Designing an antibody against a MoaD/ThiS family protein

This site posed a problem of mixed chemistry. Its strands carried leucine and phenylalanine side chains, with arginine and aspartate close by and another arginine on a neighbouring loop. A binder had to cover greasy surface without stranding the charges around it.

The target was a MoaD/ThiS family protein from an unclassified Phenylobacterium: MTSDSVDLAEPPRARAGAIARVLFFGRLADLFGRSMSVIIPAEGCAVSDLRIRIAATVEGGAEALGQPGVRVAVDQLMACGDPWVSPGQDVAFLPAFSGG

The starting design was an antibody Fv: VH: QVQLQQPGAELVKPGASVKLSCKASGYNFGWDYNHWVKQRPGHGLEWIGEIFDYLGIINYNEKIQKKATLTADKSSSTAFMQLSSLTSEDSAVYYCAREPAVGQNVVWGAGTTVTVSS VL: DILLTQSPAILSVSPGERVSFSCRASQSVRNNLHWYQQRTNGSPRLLIKYASESASGIPSRFSGSGSGTDFTLSINSVESEDIANYYCQQDRTTPLTFGSGTKLEIK

Modelled complex:
Amino acid sequence: MTSDSVDLAEPPRARAGAIARVLFFGRLADLFGRSMSVIIPAEGCAVSDLRIRIAATVEGGAEALGQPGVRVAVDQLMACGDPWVSPGQDVAFLPAFSGG
Amino acid sequence: QVQLQQPGAELVKPGASVKLSCKASGYNFGWDYNHWVKQRPGHGLEWIGEIFDYLGIINYNEKIQKKATLTADKSSSTAFMQLSSLTSEDSAVYYCAREPAVGQNVVWGAGTTVTVSS
Amino acid sequence: DILLTQSPAILSVSPGERVSFSCRASQSVRNNLHWYQQRTNGSPRLLIKYASESASGIPSRFSGSGSGTDFTLSINSVESEDIANYYCQQDRTTPLTFGSGTKLEIK
């Protein structure tokens, strides 16, 4: 209760977004491009939130990123679960292994 | 200090092969793209291909991938490009470049001048 | 392949003048468009990444703008050390492609 009630200032002009850099490989790169800069909260966000932001940029993005076996790495470490992404980190999405 | 070291020149005969090296220092080699770029005298820049060694990913420009084979050796922090069946059209400066995944500047080698001459 | 068309091929200006370089992509590259400087006998030097972000250590007189298919590199007060060829480069898709370049000359 205490901390979240004091963060109600919302003027967009007063707050600069932070950037996460995202790399895409394989067929994900065909859809999203090889990389993109994604605006995220100054405190960062979970990878799951980042997926939502990315998915909105391209038709079919949610389906592509939601495929079973799509893997994620944050700052060179293959991740388990839903890791936190801080501004300035890079995030890599690797497609499901398709037998290729 | 990130640096990429390339030999200055290679003189080769038509039909031969050459293996160009790009030795990295000042960073942990492998979690990055290492690119190769060709520049013929009086021409612009042409992307040859890239290798992301940690992930085992290699992409070639389809127009020239039959000439080039990209490899990397993590233990020596060196990327390699072998060019085969050389002709005079392959005389050029060949640059390697490191594209970091983290927001650092792209770093370029000084280039290797390959001269294919009979 | 995404074609990058740069115009003009040659810009000839006096020191202190503002100059702009144009790059047009044959299809949208969003903001995956980068600008390089190459001096005679030098390696390419990254100036601007992602259309408008200054690379580390680049003088503030260099700036970039645009998105999608139309991009501009600007130098707000040209210096003699800026004599070079300037290239745009896209990495939205493979193969990565460069524009044909614009040569900057000082009168």

Numbering ran sequentially along each chain, rather than by an antibody convention. Every structure was computed, and every binding change reflected how a prediction model rated the variant's interface, with nothing measured.

At the start, heavy-chain F52, L55 and I57 gathered around the target's F25, while heavy-chain E50 and E99 formed salt bridges with its R34. Each variant was built on the working design, the best so far, and compared with it.

1. The first edit was light-chain N32H, in CDR-L1, where asparagine hydrogen-bonded to the target's S35, including its backbone. Predicted binding was improved, and this became the working design. Histidine only grazed S35, but heavy-chain W31 gained contact with the target's D90 and heavy-chain Y54 with its Q76, while heavy-chain V102 lost a backbone hydrogen bond. The benefit may have come from this wider adjustment.

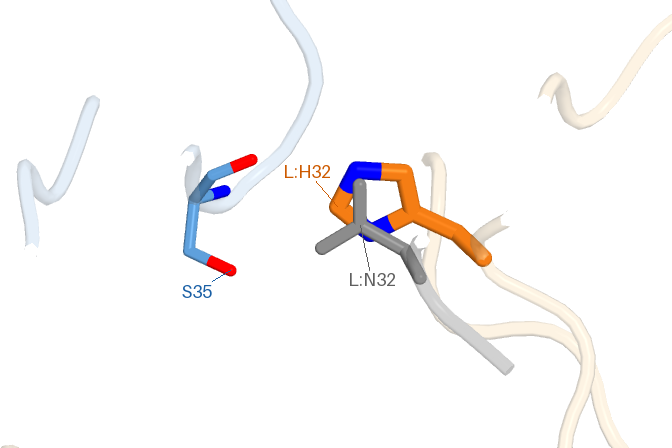
Light-chain N32H beside the target's S35, with the old side chain gray, the new one orange and target residues blue. The close-ups each come from a single predicted structure, whose polar contacts are dashed; the description keeps to bonds found in a majority of the models.

2. Heavy-chain A101I enlarged a CDR-H3 alanine whose backbone hydrogen-bonded to the target's R21. The variant was predicted to bind far worse and was dropped. The model could not place it reliably; perhaps this arrangement of the loop left little room for a branched side chain.

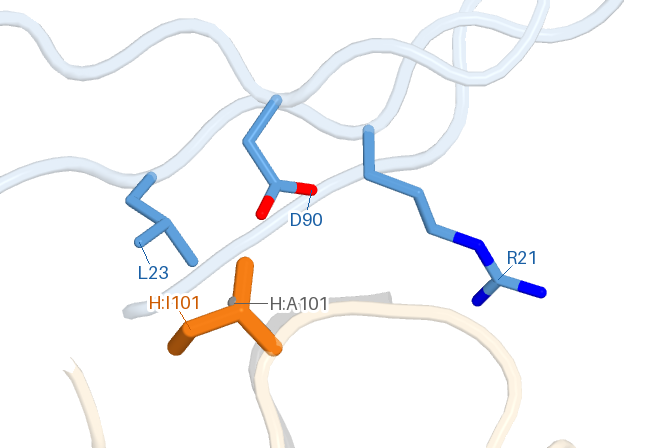
Heavy-chain A101I with the target's R21, L23 and D90.

3. Light-chain L96E put an acid in place of a CDR-L3 leucine that lay against the target's R34. It scored far below the working design, and no trustworthy complex emerged. Glutamate might seem a natural partner for arginine, but R34 already had acidic partners, and the leucine probably supplied a nonpolar wall beside it.

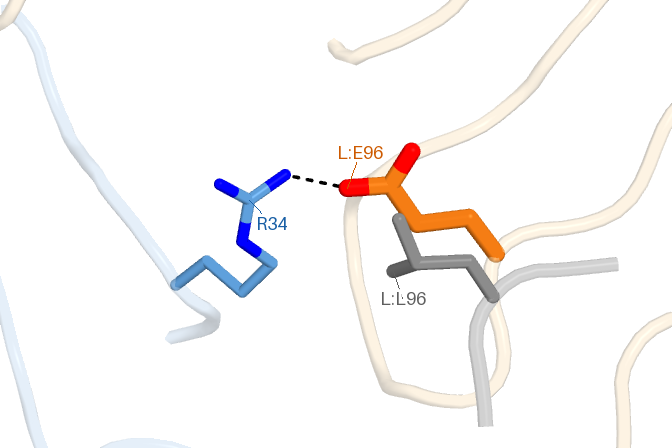
Light-chain L96E with the target's R34.

4. Light-chain L96S replaced the same leucine, against the target's R34, with a small, neutral serine. Predicted binding was sharply reduced, again with no dependable placement, so leucine stayed. Extra charge could not explain both results, which pointed to the loss of hydrophobic bulk.

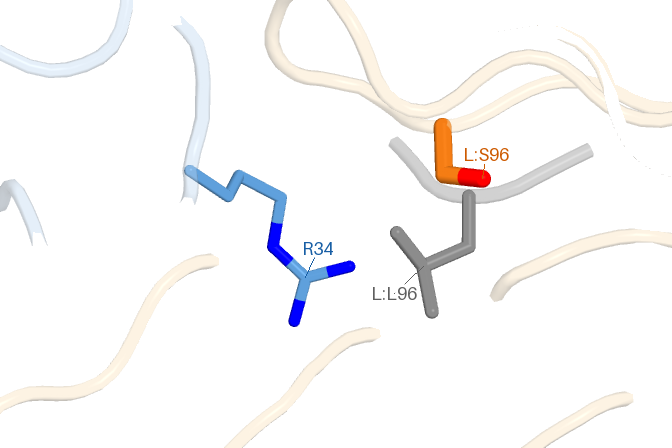
Light-chain L96S with the target's R34.

5. Heavy-chain V102R changed a CDR-H3 valine that rested on the target's D90. The variant was predicted to bind more tightly and was carried forward. The binding pose shifted, and arginine formed salt bridges with the target's D75 and D90 while still lying against D90. A long, positive side chain plausibly suited this acidic patch better than valine.

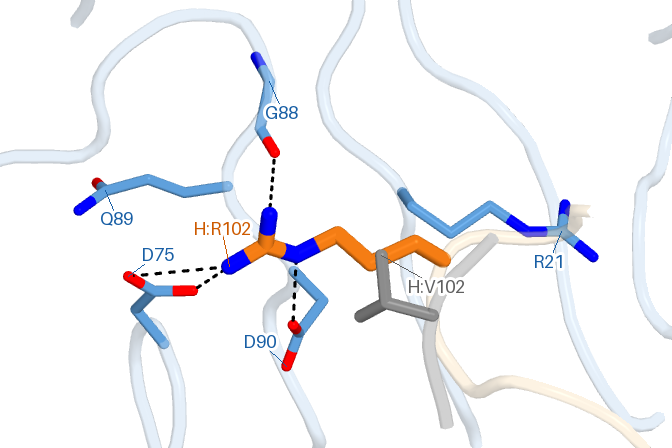
Heavy-chain V102R among the target's R21, D75, G88, Q89 and D90.

6. Heavy-chain Y33R exchanged a CDR-H1 tyrosine that touched the target's F25 and R34. It was predicted to bind far more weakly and was set aside. The complex was too uncertain to read, but the edit removed an aromatic ring suited to both neighbours and probably brought a positive charge next to R34.

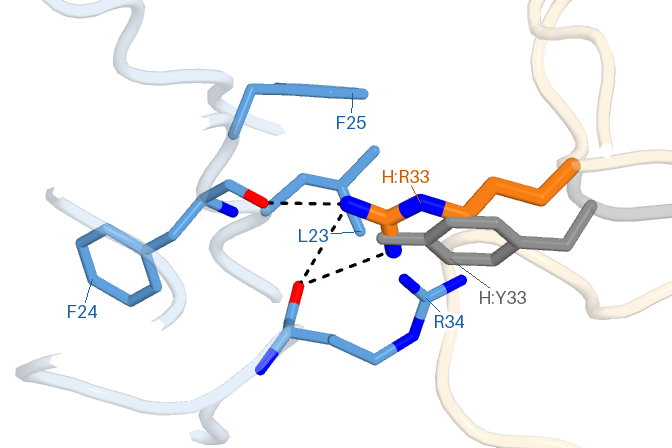
Heavy-chain Y33R with the target's L23, F24, F25 and R34.

7. Light-chain R92H shortened a CDR-L3 arginine that by then leaned on the target's G33. This variant scored above the working design and replaced it. In a shifted pose, the histidine's backbone hydrogen-bonded to the backbone of the target's R34. The smaller side chain may have let the loops meet more comfortably.

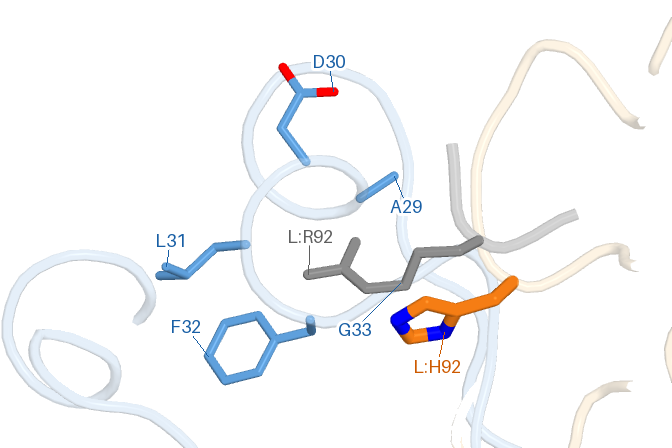
Light-chain R92H along the target's A29, D30, L31, F32 and G33.

8. Heavy-chain A101I was tried in this new setting, where alanine only brushed the target's R21, L23 and D90. It was predicted to bind worse, and alanine stayed. Isoleucine and heavy-chain W31 both gained contact with the target's L23, so the contacts did not explain the decline.

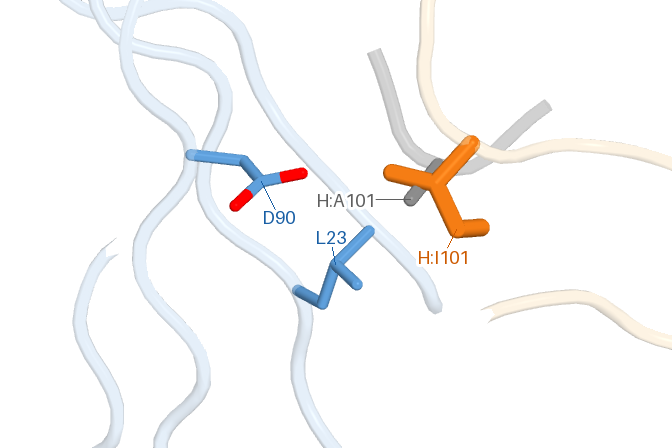
Heavy-chain A101I with the target's L23 and D90.

9. Next came heavy-chain Y54T + light-chain S28D. The CDR-H2 tyrosine skimmed the target's Q76, and the CDR-L1 serine hydrogen-bonded to its D4. Together the edits were expected to help, and both were kept. Neither new residue held a lasting contact with the target, which left the gain unexplained and neither edit with individual credit.

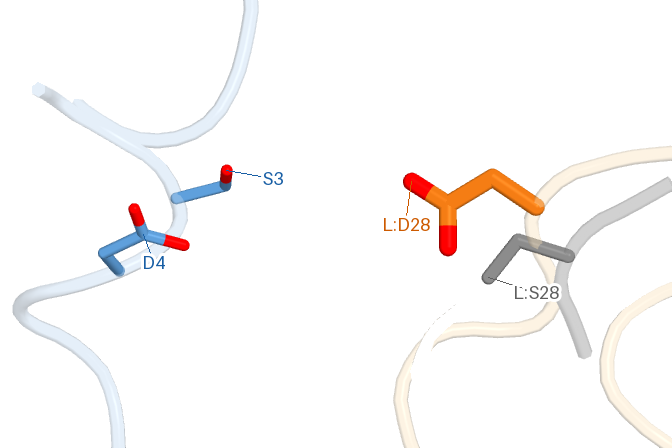
Light-chain S28D with the target's S3 and D4.

10. Heavy-chain A101I was applied to the updated design, its alanine still just within reach of the target's R21, L23 and D90. Predicted binding was reduced, and the edit was dropped. Isoleucine met the target's L23, but heavy-chain E99 lost its salt bridge to R34, and heavy-chain R102 and light-chain Y50 lost packing against D90 and R21, respectively. The added bulk seemed to unsettle its surroundings here.

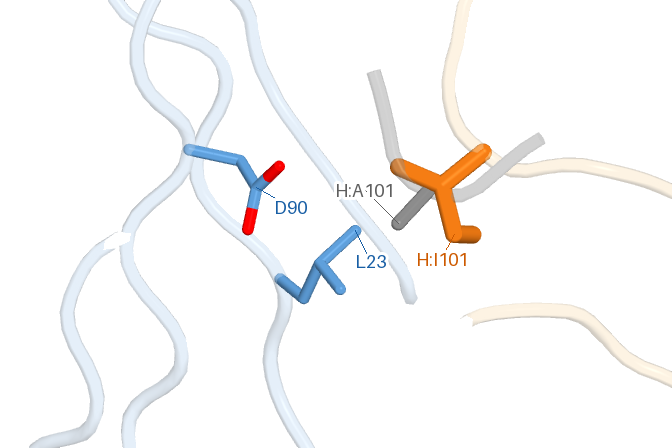
Heavy-chain A101I beside the target's L23 and D90.

11. Heavy-chain H35Y enlarged a CDR-H1 histidine at the fringe of the target's R34. The variant scored far below the working design and was discarded. Tyrosine found no stable target contact, the pose moved, heavy-chain R102 let go of the target's D90, and light-chain Y50 lost its hydrogen bond to R21. The larger ring may have crowded the base of the loops.

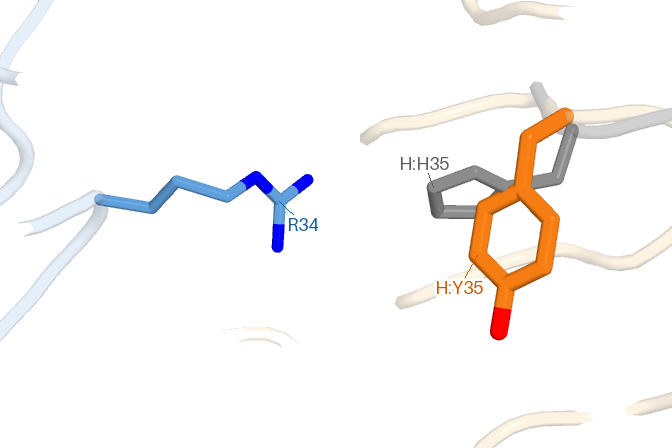
Heavy-chain H35Y with the target's R34.

12. Heavy-chain Q104P altered a CDR-H3 glutamine that had no consistent contact with the target. The edit was expected to hurt, so glutamine remained. Proline made no lasting contact either, yet heavy-chain F52 came off the target's L23. A constrained backbone could have reshaped the loop, with effects at a distance.

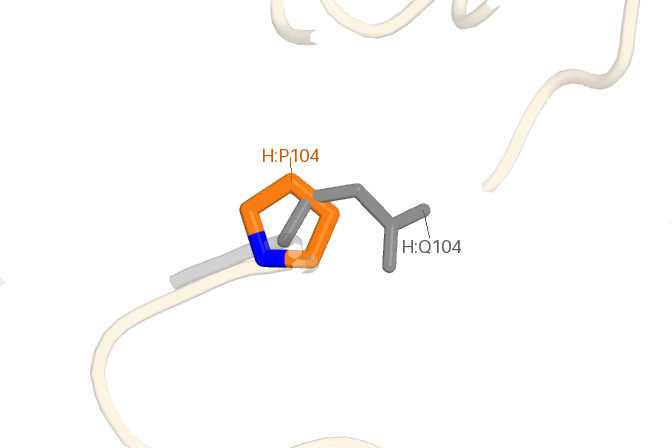
Heavy-chain Q104P, with no target residue near enough to draw.

13. Heavy-chain F52N + L55F changed CDR-H2, where F52 touched the target's L23 and F25, and L55 touched its F25 and L94. This pair was predicted to bind far worse and was not kept. No reliable complex was obtained. Putting a polar amide on the greasy patch was a plausible cause, though the edits were not separated.

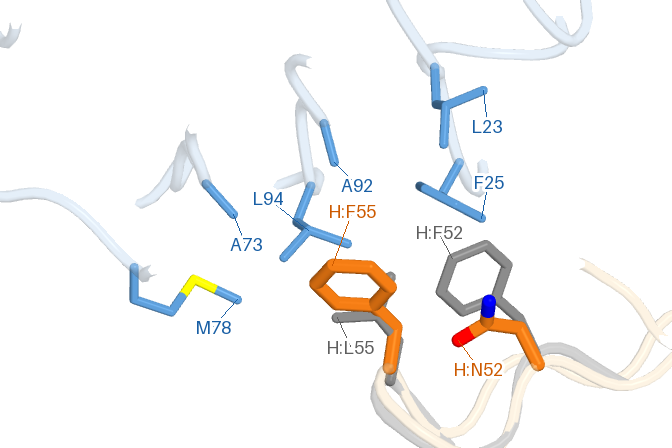
Heavy-chain F52N + L55F laid onto the earlier design's pose, with the target's L23, F25, A73, M78, A92 and L94.

14. Light-chain Y50V replaced a CDR-L2 tyrosine that lay along the target's R21 and hydrogen-bonded to it. The variant was predicted to bind more weakly, and tyrosine was retained. Valine held no regular contact, presumably because it lacked both the reach and the hydroxyl.

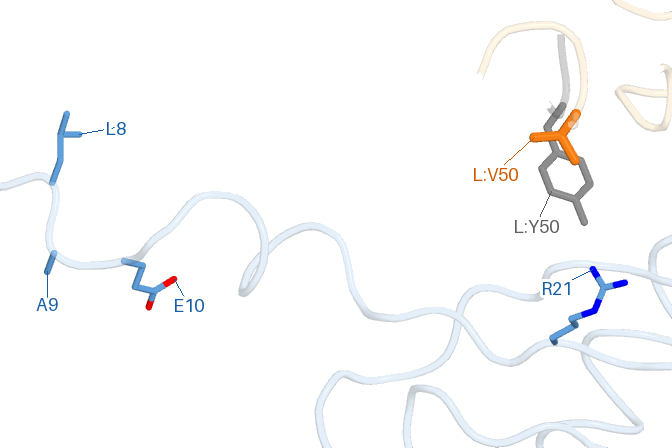
Light-chain Y50V with the target's L8, A9, E10 and R21.

15. This variant combined heavy-chain L55F + A101I with light-chain D91I + T93K. L55 touched the target's F25 and L94, and A101 grazed its R21, L23 and D90. In CDR-L3, D91 held the target's R34 by a salt bridge and a backbone hydrogen bond, while T93 just reached R34. The combination was predicted to bind better and became the working design. The pose shifted, with F55 spreading across the target's F25, A73, M78, A92 and L94, and I101 meeting L23. I91 gave up the salt bridge but kept the backbone bond, while K93 lay on the target's G33 and hydrogen-bonded to the backbone of D30. Heavy-chain R102 left the target's D75 and gained G88 and Q89. Broader hydrophobic coverage may have helped, but no single edit could be credited, least of all A101I, which had lowered predicted binding whenever tried alone.

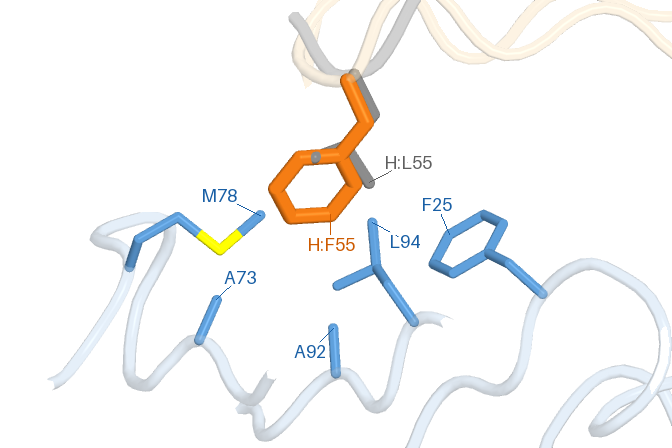
Heavy-chain L55F with the target's F25, A73, M78, A92 and L94.

16. Light-chain H92P replaced the histidine whose backbone paired with that of the target's R34. Predicted binding was greatly reduced, and histidine stayed. Proline merely grazed the target's A29, and light-chain R30 and K93 lost their hydrogen bonds to the backbone of F32 and D30, respectively. Proline, rigid and without an amide hydrogen, probably disrupted the fit between the loops.

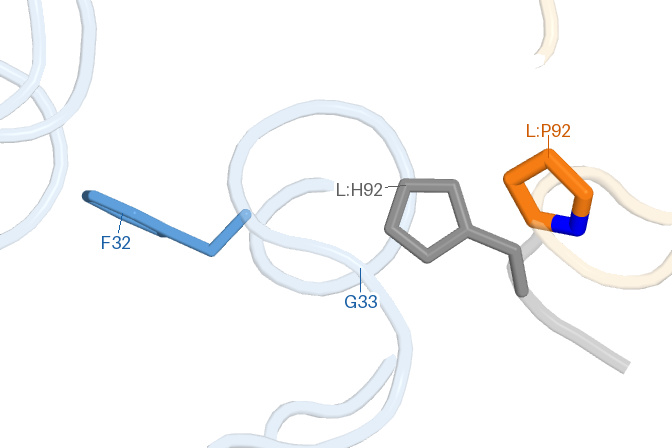
Light-chain H92P with the target's F32 and G33.

The best design overall was variant 15, which was predicted to bind far better than the start, with a confidently modelled interface. It carried heavy-chain Y54T + L55F + A101I + V102R and light-chain S28D + N32H + D91I + R92H + T93K.

Its sequences were: VH: QVQLQQPGAELVKPGASVKLSCKASGYNFGWDYNHWVKQRPGHGLEWIGEIFDTFGIINYNEKIQKKATLTADKSSSTAFMQLSSLTSEDSAVYYCAREPIRGQNVVWGAGTTVTVSS VL: DILLTQSPAILSVSPGERVSFSCRASQDVRNHLHWYQQRTNGSPRLLIKYASESASGIPSRFSGSGSGTDFTLSINSVESEDIANYYCQQIHKTPLTFGSGTKLEIK

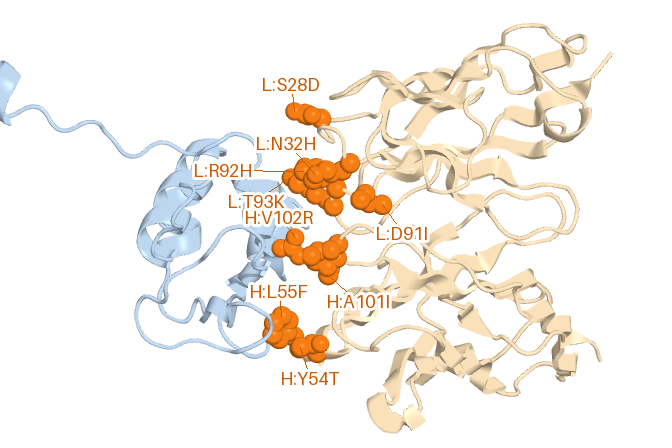
The final complex, with the target pale blue, the binder pale orange and side chains that differ from the start as orange spheres.

What did this target want? Over its L23, F25 and L94, the predictions favored aromatic and aliphatic side chains: heavy-chain W31, Y33, F52, F55 and I57. Around its R34, they favored acids at heavy-chain 50 and 99, flanked by heavy-chain Y33 and light-chain L96. Its D90 suited an arginine at heavy-chain 102, and its R21 a tyrosine at light-chain 50. The target's backbone from D30 to R34 offered hydrogen bonds to light-chain R30, I91, H92 and K93.

The predictions argued against glutamate or serine at light-chain 96, valine at light-chain 50, arginine at heavy-chain 33, tyrosine at heavy-chain 35, and proline at light-chain 92 or heavy-chain 104. Less directly, they discouraged a polar residue at heavy-chain 52. Isoleucine at heavy-chain 101 appeared in a favored design only alongside other edits, so a new hydrophobic contact was not enough by itself.